Q: The target is a DUF38 domain-containing protein from Caenorhabditis.

Target sequence: MHLSTVFLVFLPTVAFSYSTTFDIQHTKEAYNLMILLKDSIDLDQIDALDAFVDPKFTWDDCKEIMGYAEYVRMLKIYSSAKAMNTNWSLEDSGTHMKENVLYFTIRHNYRKLAYYPDLHFEAKPLGKNGAYILTRGKSDRCGKLEEN

Starting nanobody, numbered sequentially like the target: QVQLQESGGGLVQAGGSLRLSCAASGRTDGLQIMGWFRQAPGKEREFVATIYLNYGVTYYTDSVKGRFTISRDNAKNTVYLQMNSLKPDDTAVYYCAALNEIVFYPYREEVYDYWGQGTQVTVSS

In silico complex, binder last:
């Protein structure tokens, strides 16, 4: 009895099909950026970020906003000390495109401790080759998210 | 579906330099990662360097950081390994490897689908 699968294929014609395909492609690009960031940290090669992070990048850890140079300095310290938890997965429901900005969320696996917050990122297309560049990041470290 | 051909190996004195090339042919339009591994006599094959072709991001094993540089020429589907300040411990067969997708931990040899035949590098003291 496989008619339900065929019936699902008929559900919302063009718009649903495009949305599903669009979400899959943008999830793939978000995943690629997560891999690049994770590998840079795990291999202690933070200068690699120059290739996929915007020089105007800002990181918001809920206590302060740091620019790219400060973010790199922080990552160099934690990466060299092996003090970063990069046991990450992509939160699929948070991946979307709005006004040519890719939004996605990285989640820590094995979240027994509340101090491993979600990490929210924004990225934009980098030219015409399909690559994306990180433009902004935010940690949920402060226990209350703004409900704006 | 992808063939890899290394070149540029040879004998060089310690402190010298050598440039390896890896040319990819066949169905190369899907390649995402290329890299270099090496195997010294009696040892397991080990990671040297890798490059994410579309991003230009590079990674190196610790023992070659600052001495080796991996680079690409996408127009020629060729990856290079510039090896400077060579040491006798760099003596090995150097293998080119490639993969059609981005993966975690590109230093793991088991994720690569395509391999070259290898080129010998010998560094004399």
């Amino acid at each position: 009895m496989h008619l339900s699968t065929v019936f699902l294929v008929f559900l919302p014609t063009v718009a649903f099909s495009y949305s599903t395909t669009f979400d899959i492609q943008h999830t793939k690009e978000a995943y690629n950026l997560m891999i690049l960031l994770k590998d840079s940290i795990d291999l202690d090669q933070i200068d690699a970020l120059d290739a996929f992070v915007d020089p105007k990048f800002t990181w918001d850890d809920c206590k302060e906003i740091m620019g790219y140079a400060e973010y790199v300095r922080m990552l160099k310290i934690y990466s060299s000390a092996k003090a970063m938890n990069t046991n990450w997965s992509l939160e699929d429901s948070g991946t979307h495109m709005k006004e040519n900005v890719l939004y996605f969320t990285i989640r820590h696996n094995y979240r027994k401790l509340a101090y491993y917050p979600d990490l929210h990122f924004e990225a934009k297309p980098l030219g015409k080759n399909g690559a994306y560049i990180l433009t902004r990041g935010k940690s949920d470290r402060c226990g209350k998210l703004e409900e704006n | 579906q992808v063939q890899l051909q290394e070149s540029g190996g040879g004998l060089v004195q310690a402190g010298g330099s050598l440039r390896l090339s890896c040319a990819a042919s066949g169905r190369t339009d899907g390649l995402q990662i290329m890299g270099w591994f090496r195997q010294a006599p009696g040892k397991e094959r080990e990671f040297v360097a890798t490059i994410y072709l579309n991003y230009g991001v590079t990674y190196y094993t610790d023992s070659v950081k600052g001495r080796f540089t991996i680079s690409r020429d996408n127009a020629k589907n060729t990856v290079y390994l510039q090896m400077n300040s060579l040491k006798p411990d760099d003596t090995a067969v150097y293998y080119c490897a490639a993969l059609n997708e981005i993966v975690f931990y590109p230093y793991r040899e088991e994720v690569y689908d395509y391999w070259g035949q290898g080129t010998q590098v010998t560094v004399s003291s």

A: All structures and outcomes here come from computer prediction, with nothing measured in a lab.

Q: What happens when the first round makes Y55Q in the binder's CDR2 loop and Y105I in its CDR3?

A: Predicted binding is weaker. Binder Y55 lies against target L33, L36, F52 and A131 and hydrogen-bonds to the backbone of Y132, while binder Y105 touches target K38 and D42 and hydrogen-bonds to K38 and D39. The variant cannot be placed reliably, so its contacts are unknown. Losing aromatic surface may matter, but neither edit can be singled out.

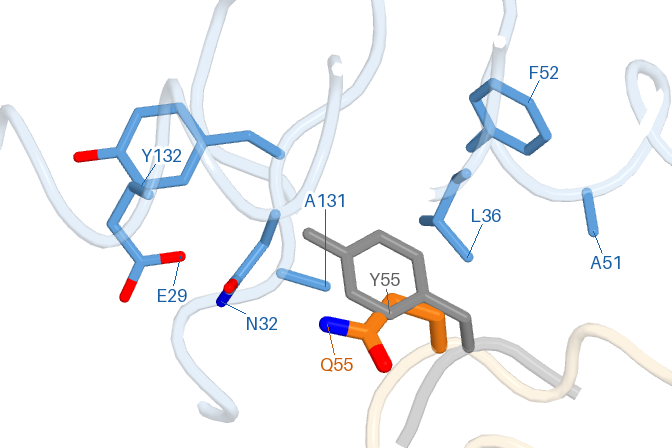
Y55Q near target L36, F52, A131 and Y132, with the old side chain gray, the new one orange and target residues blue. The close-ups each come from a single predicted structure, whose polar contacts are dashed; the text follows the consensus of the predictions, so the two can differ.

Q: And I102L, in CDR3?

A: It underperforms the starting design in silico. Binder I102 rests on N32 and I35 in a target helix, and with leucine the placement becomes uncertain. The two side chains are equally large but branch at different points, which suggests that shape matters here as well as hydrophobicity.

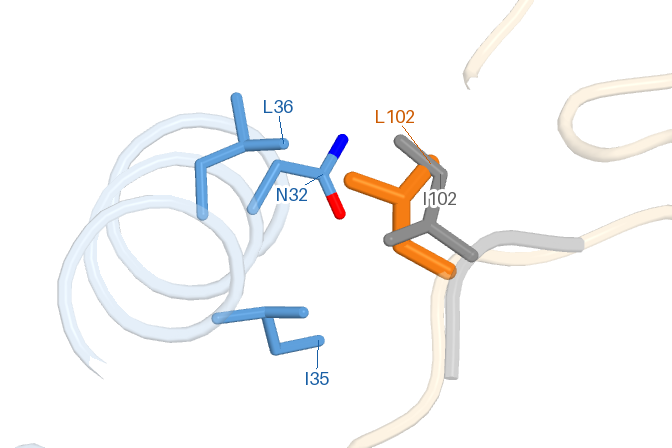
I102L beside target N32, I35 and L36.

Q: How does Y52I in CDR2 fare together with Y105F?

A: The pair brings a large predicted loss. Binder Y52 sets its ring against target L36 and hydrogen-bonds to D39. Neither isoleucine nor phenylalanine has a hydroxyl, so side-chain hydrogen bonding is impossible at both positions. That could contribute, though no dependable complex emerges to show it.

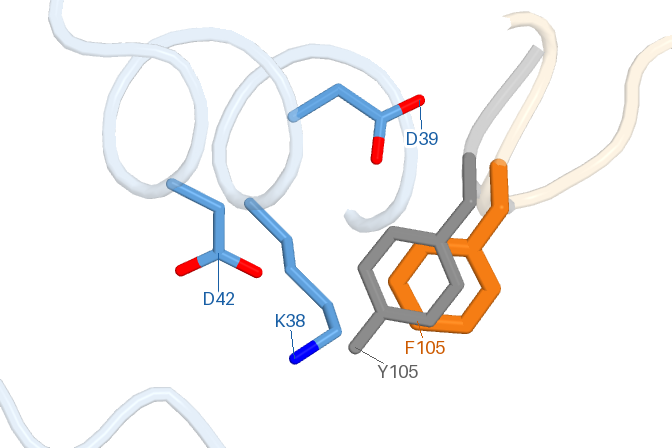
Y105F, laid onto the earlier design's pose, near target K38, D39 and D42.

Q: What about F104M and P106S, both in CDR3?

A: Computed binding goes up sharply, and this becomes the running best. Binder F104 contacts target Y31, I35 and K38, and the flexible methionine keeps I35 and K38. Binder P106 only grazes target D39, whereas serine donates a hydrogen bond to it, a natural match for a carboxylate.

Other contacts shift too. Binder F47 reaches target L43, binder Y59 reaches A48, and binder Y107 hydrogen-bonds to D42. Binder V57 leaves L36 and F52, and binder Y105 gives up its hydrogen bond to K38. Replacing the rigid proline may let the loop settle differently, but the credit belongs to the pair, and both edits carry forward.

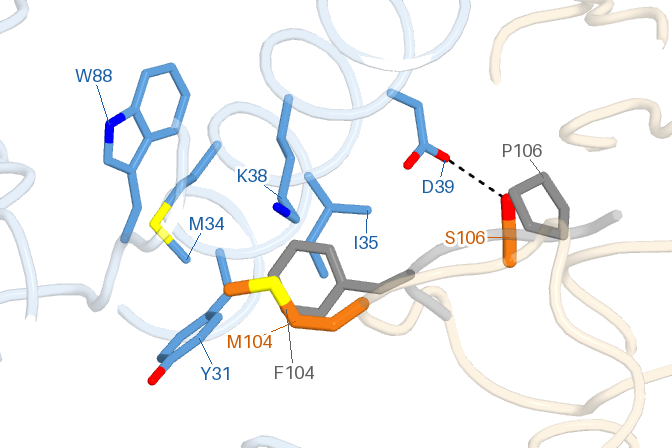
F104M and P106S with target Y31, I35, K38 and D39.

Q: On that design, what do V57M in CDR2 and E101Q in CDR3 do?

A: They are expected to hurt badly. Binder V57 now sits against target A48 and A51, while binder E101 has no lasting contact. The variant's position on the target is unresolved. A long methionine might crowd the alanines, but the removed charge could also matter.

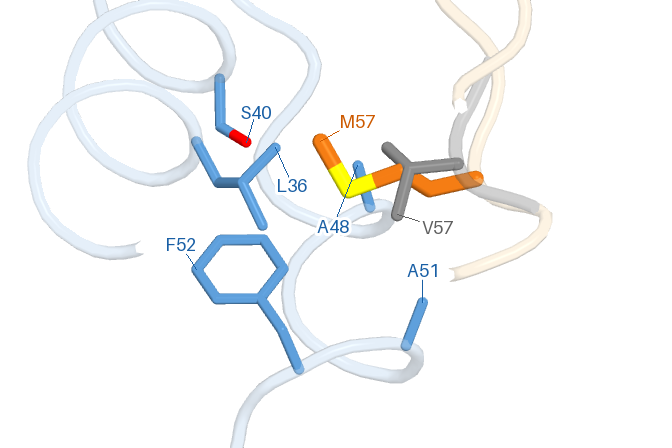
V57M near target L36, A48, A51 and F52.

Q: And V111A, further along CDR3?

A: Predicted binding is essentially unchanged, so the edit is not kept. Neither valine nor alanine stays in touch with the target. Elsewhere, the backbone of binder T58 hydrogen-bonds to target Q45 and binder Y107 meets D39, with no evident benefit.

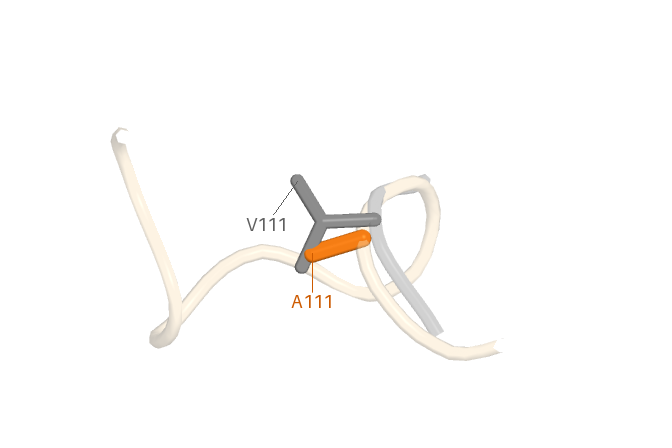
V111A, with no target residue close enough to draw.

Q: What comes of Y52F with Y59G, both in CDR2?

A: Predicted binding is much weaker. Binder Y59 spreads over target D39, S40, L43, Q45 and A48, hydrogen-bonding to S40 and the backbone of L36. Glycine removes that whole side chain, and F52 lacks the hydroxyl that binder Y52 offers target D39. Either loss could explain why the variant has no trustworthy placement.

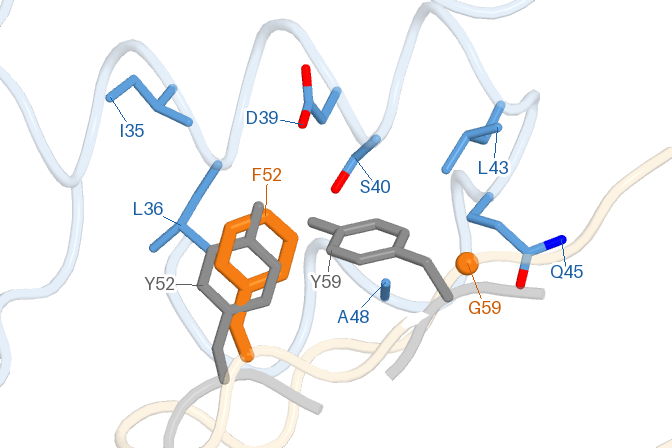
Y59G and Y52F with target L36, D39, S40, L43 and Q45.

Q: What does V57L do by itself?

A: It underperforms the running best in silico by a wide margin. Leucine keeps valine's contacts with target A48 and A51 and adds L36 and F52, but binder Y55 loses touch with target L33. The larger side chain may nudge that tyrosine out of place. A preference for a compact residue would also fit the V57M result, and extra contacts need not mean a better design.

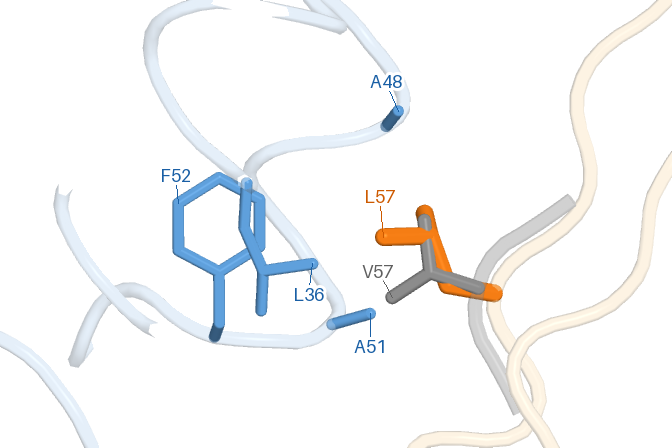
V57L among target L36, A48, A51 and F52.

Q: How about N54D, in CDR2?

A: Computed binding goes down steeply. Binder N54 hydrogen-bonds to the backbone of N129 in a target loop, which aspartate merely brushes. Asparagine's amide can donate a hydrogen bond and a charged aspartate cannot, a likely reason. Binder M104 also leaves target K38, and a new hydrogen bond from binder K65 to the backbone of D44 does not compensate.

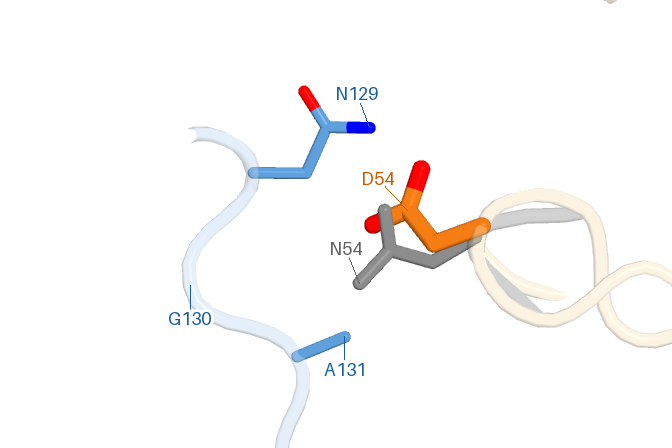
N54D beside target N129, G130 and A131.

Q: What is the result of Y55T with V103F in CDR3?

A: A large predicted loss. Of binder Y55's hydrophobic contacts and hydrogen bond, threonine retains only a faint touch on target A131. Binder V103 skims target I35, while F103 forms a backbone hydrogen bond to Y31. Binder M104 loses K38, although binder V57, T58 and S106 gain contacts. The vacated tyrosine site is a plausible cause, but the edits are not separated.

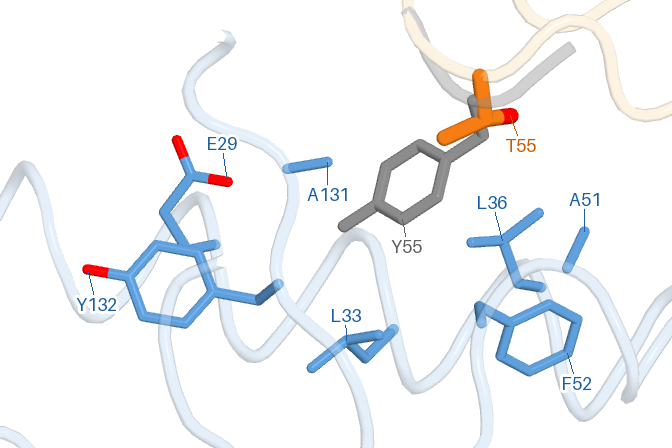
Y55T near target L33, L36, F52, A131 and Y132.

Q: And Y59I paired with Y105M?

A: This is expected to hurt considerably. Binder I59 keeps only target L43 from the tyrosine's broad footprint and loses its hydrogen bonds. At binder position 105, contact with target K38 gives way to a backbone hydrogen bond to D39. Binder V57 and Y107 pick up contacts, to no avail. As with Y59G, the missing ring and hydroxyl are suspects, though both rounds include another edit.

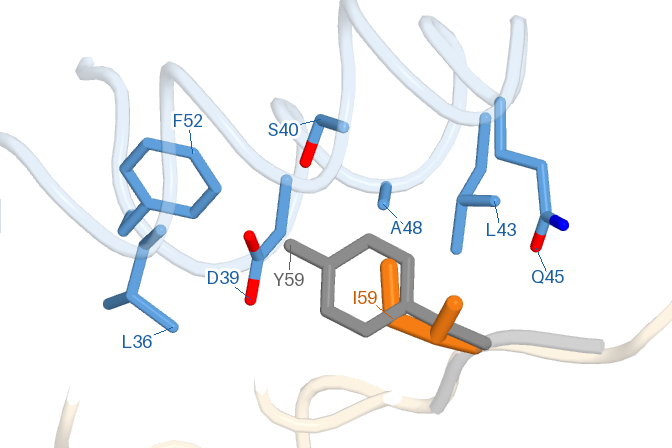
Y59I with target L36, D39, S40, L43, Q45 and A48.

Q: What about Y55D alone?

A: Predicted binding is far weaker, and the nanobody's placement becomes uncertain. A short, charged side chain replaces a ring lying on target L33, L36, F52 and A131, and it cannot donate a hydrogen bond to Y132 as the hydroxyl can. This isolates the position. Together with Y55Q and Y55T, it suggests that smaller polar residues suit this hydrophobic patch poorly.

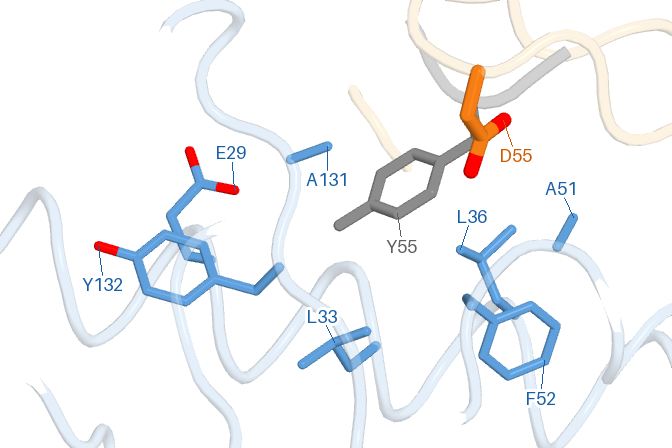
Y55D, laid onto the earlier design's pose, near target L33, L36, F52 and Y132.

Q: How do Y52R and Y107F, in CDR2 and CDR3, turn out?

A: Computed binding goes down. Binder R52 still touches target L36 and turns the hydrogen bond with D39 into a salt bridge. Binder F107 keeps target L43 but loses the tyrosine's contact and hydrogen bond with D42. Binder V57 gains L36 while binder Y59 loses A48. The salt bridge may not repay the lost hydroxyl, or arginine may itself fit less well.

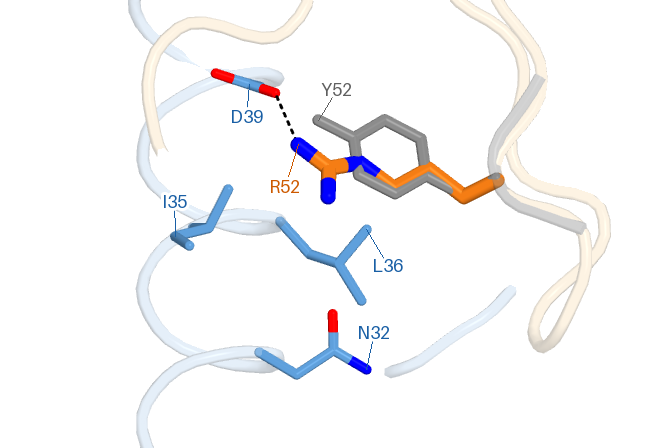
Y52R beside target L36 and D39.

Q: And V103P, in CDR3?

A: It outperforms the running best in silico and takes its place. Valine grazes target I35 and proline grazes Y31 and I35, so the contacts hardly explain the result. Proline restricts the backbone and might steady the loop between binder I102 and M104, something phenylalanine would not offer.

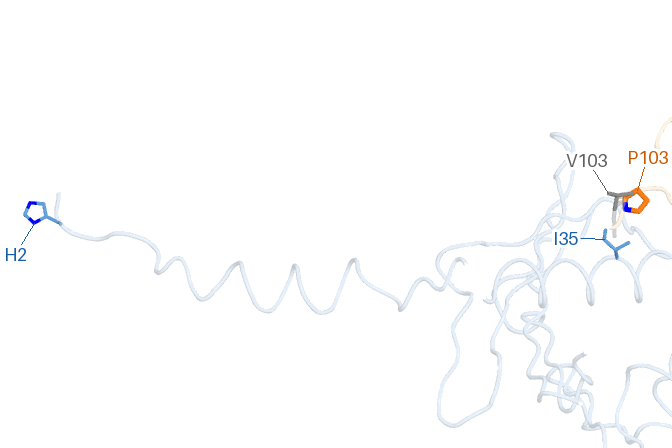
V103P near target H2 and I35.

Q: With that proline kept, what do G30S and Q32E in CDR1 do?

A: Computed binding stays about level. Binder position 30 has no persistent contact as glycine or serine. Binder Q32 has none either, but glutamate forms a salt bridge with target K28. Neither edit carries forward.

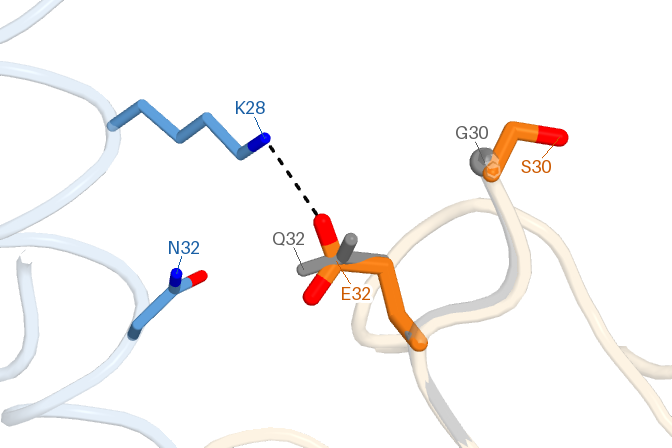
Q32E and G30S near target K28 and N32.

Q: And Q32E without G30S?

A: Again there is no appreciable predicted change, and the edit is dropped. The salt bridge between binder E32 and target K28 reappears, so G30S does not seem to be masking a benefit. Water may solvate these charges about as well as they satisfy each other.

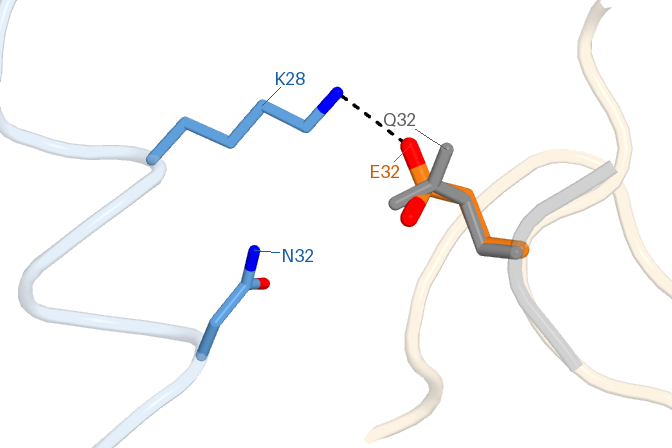
Q32E beside target K28 and N32.

Q: Which design is best overall?

A: The one carrying F104M, P106S and V103P. Its predicted binding is much stronger than the starting design's, and its interface is modelled with confidence.

Final sequence: QVQLQESGGGLVQAGGSLRLSCAASGRTDGLQIMGWFRQAPGKEREFVATIYLNYGVTYYTDSVKGRFTISRDNAKNTVYLQMNSLKPDDTAVYYCAALNEIPMYSYREEVYDYWGQGTQVTVSS

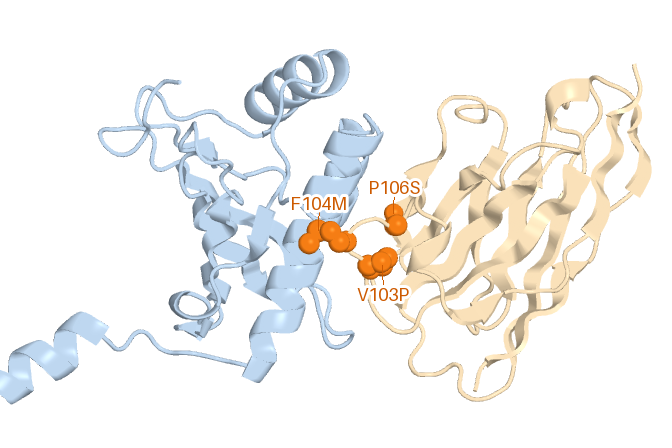
The whole final complex, with the target pale blue, the binder pale orange and side chains that differ from the start as orange spheres.

Q: So what does this target want from a binder?

A: The predictions favor hydrophobic side chains fitted along the target's helices, with hydrogen-bond donors beside them. In the binder's CDR2, that means tyrosine at 55 covering target L33, L36, F52 and A131, an amide at 54 for the N129 backbone, and a compact valine at 57 against A48 and A51. Tyrosines at binder 52 and 59 appear to suit target L36, D39 and S40, though they are only ever changed in paired edits. Framework F47, Y60 and K65 add support at target L43 and Q45.

In CDR3, the predictions favor isoleucine at 102 against target N32 and I35, proline at 103, and the combination of methionine at 104, over target Y31, I35 and K38, with serine at 106 for D39. Binder Y105 stays on target K38, and binder Y107 on D42 and L43.

They argue against shrinking the interface tyrosines, putting aspartate at binder 54 or 55, enlarging 57 or swapping leucine in at 102. Trimming binder 111 or adding a salt bridge to target K28 is expected to make little difference.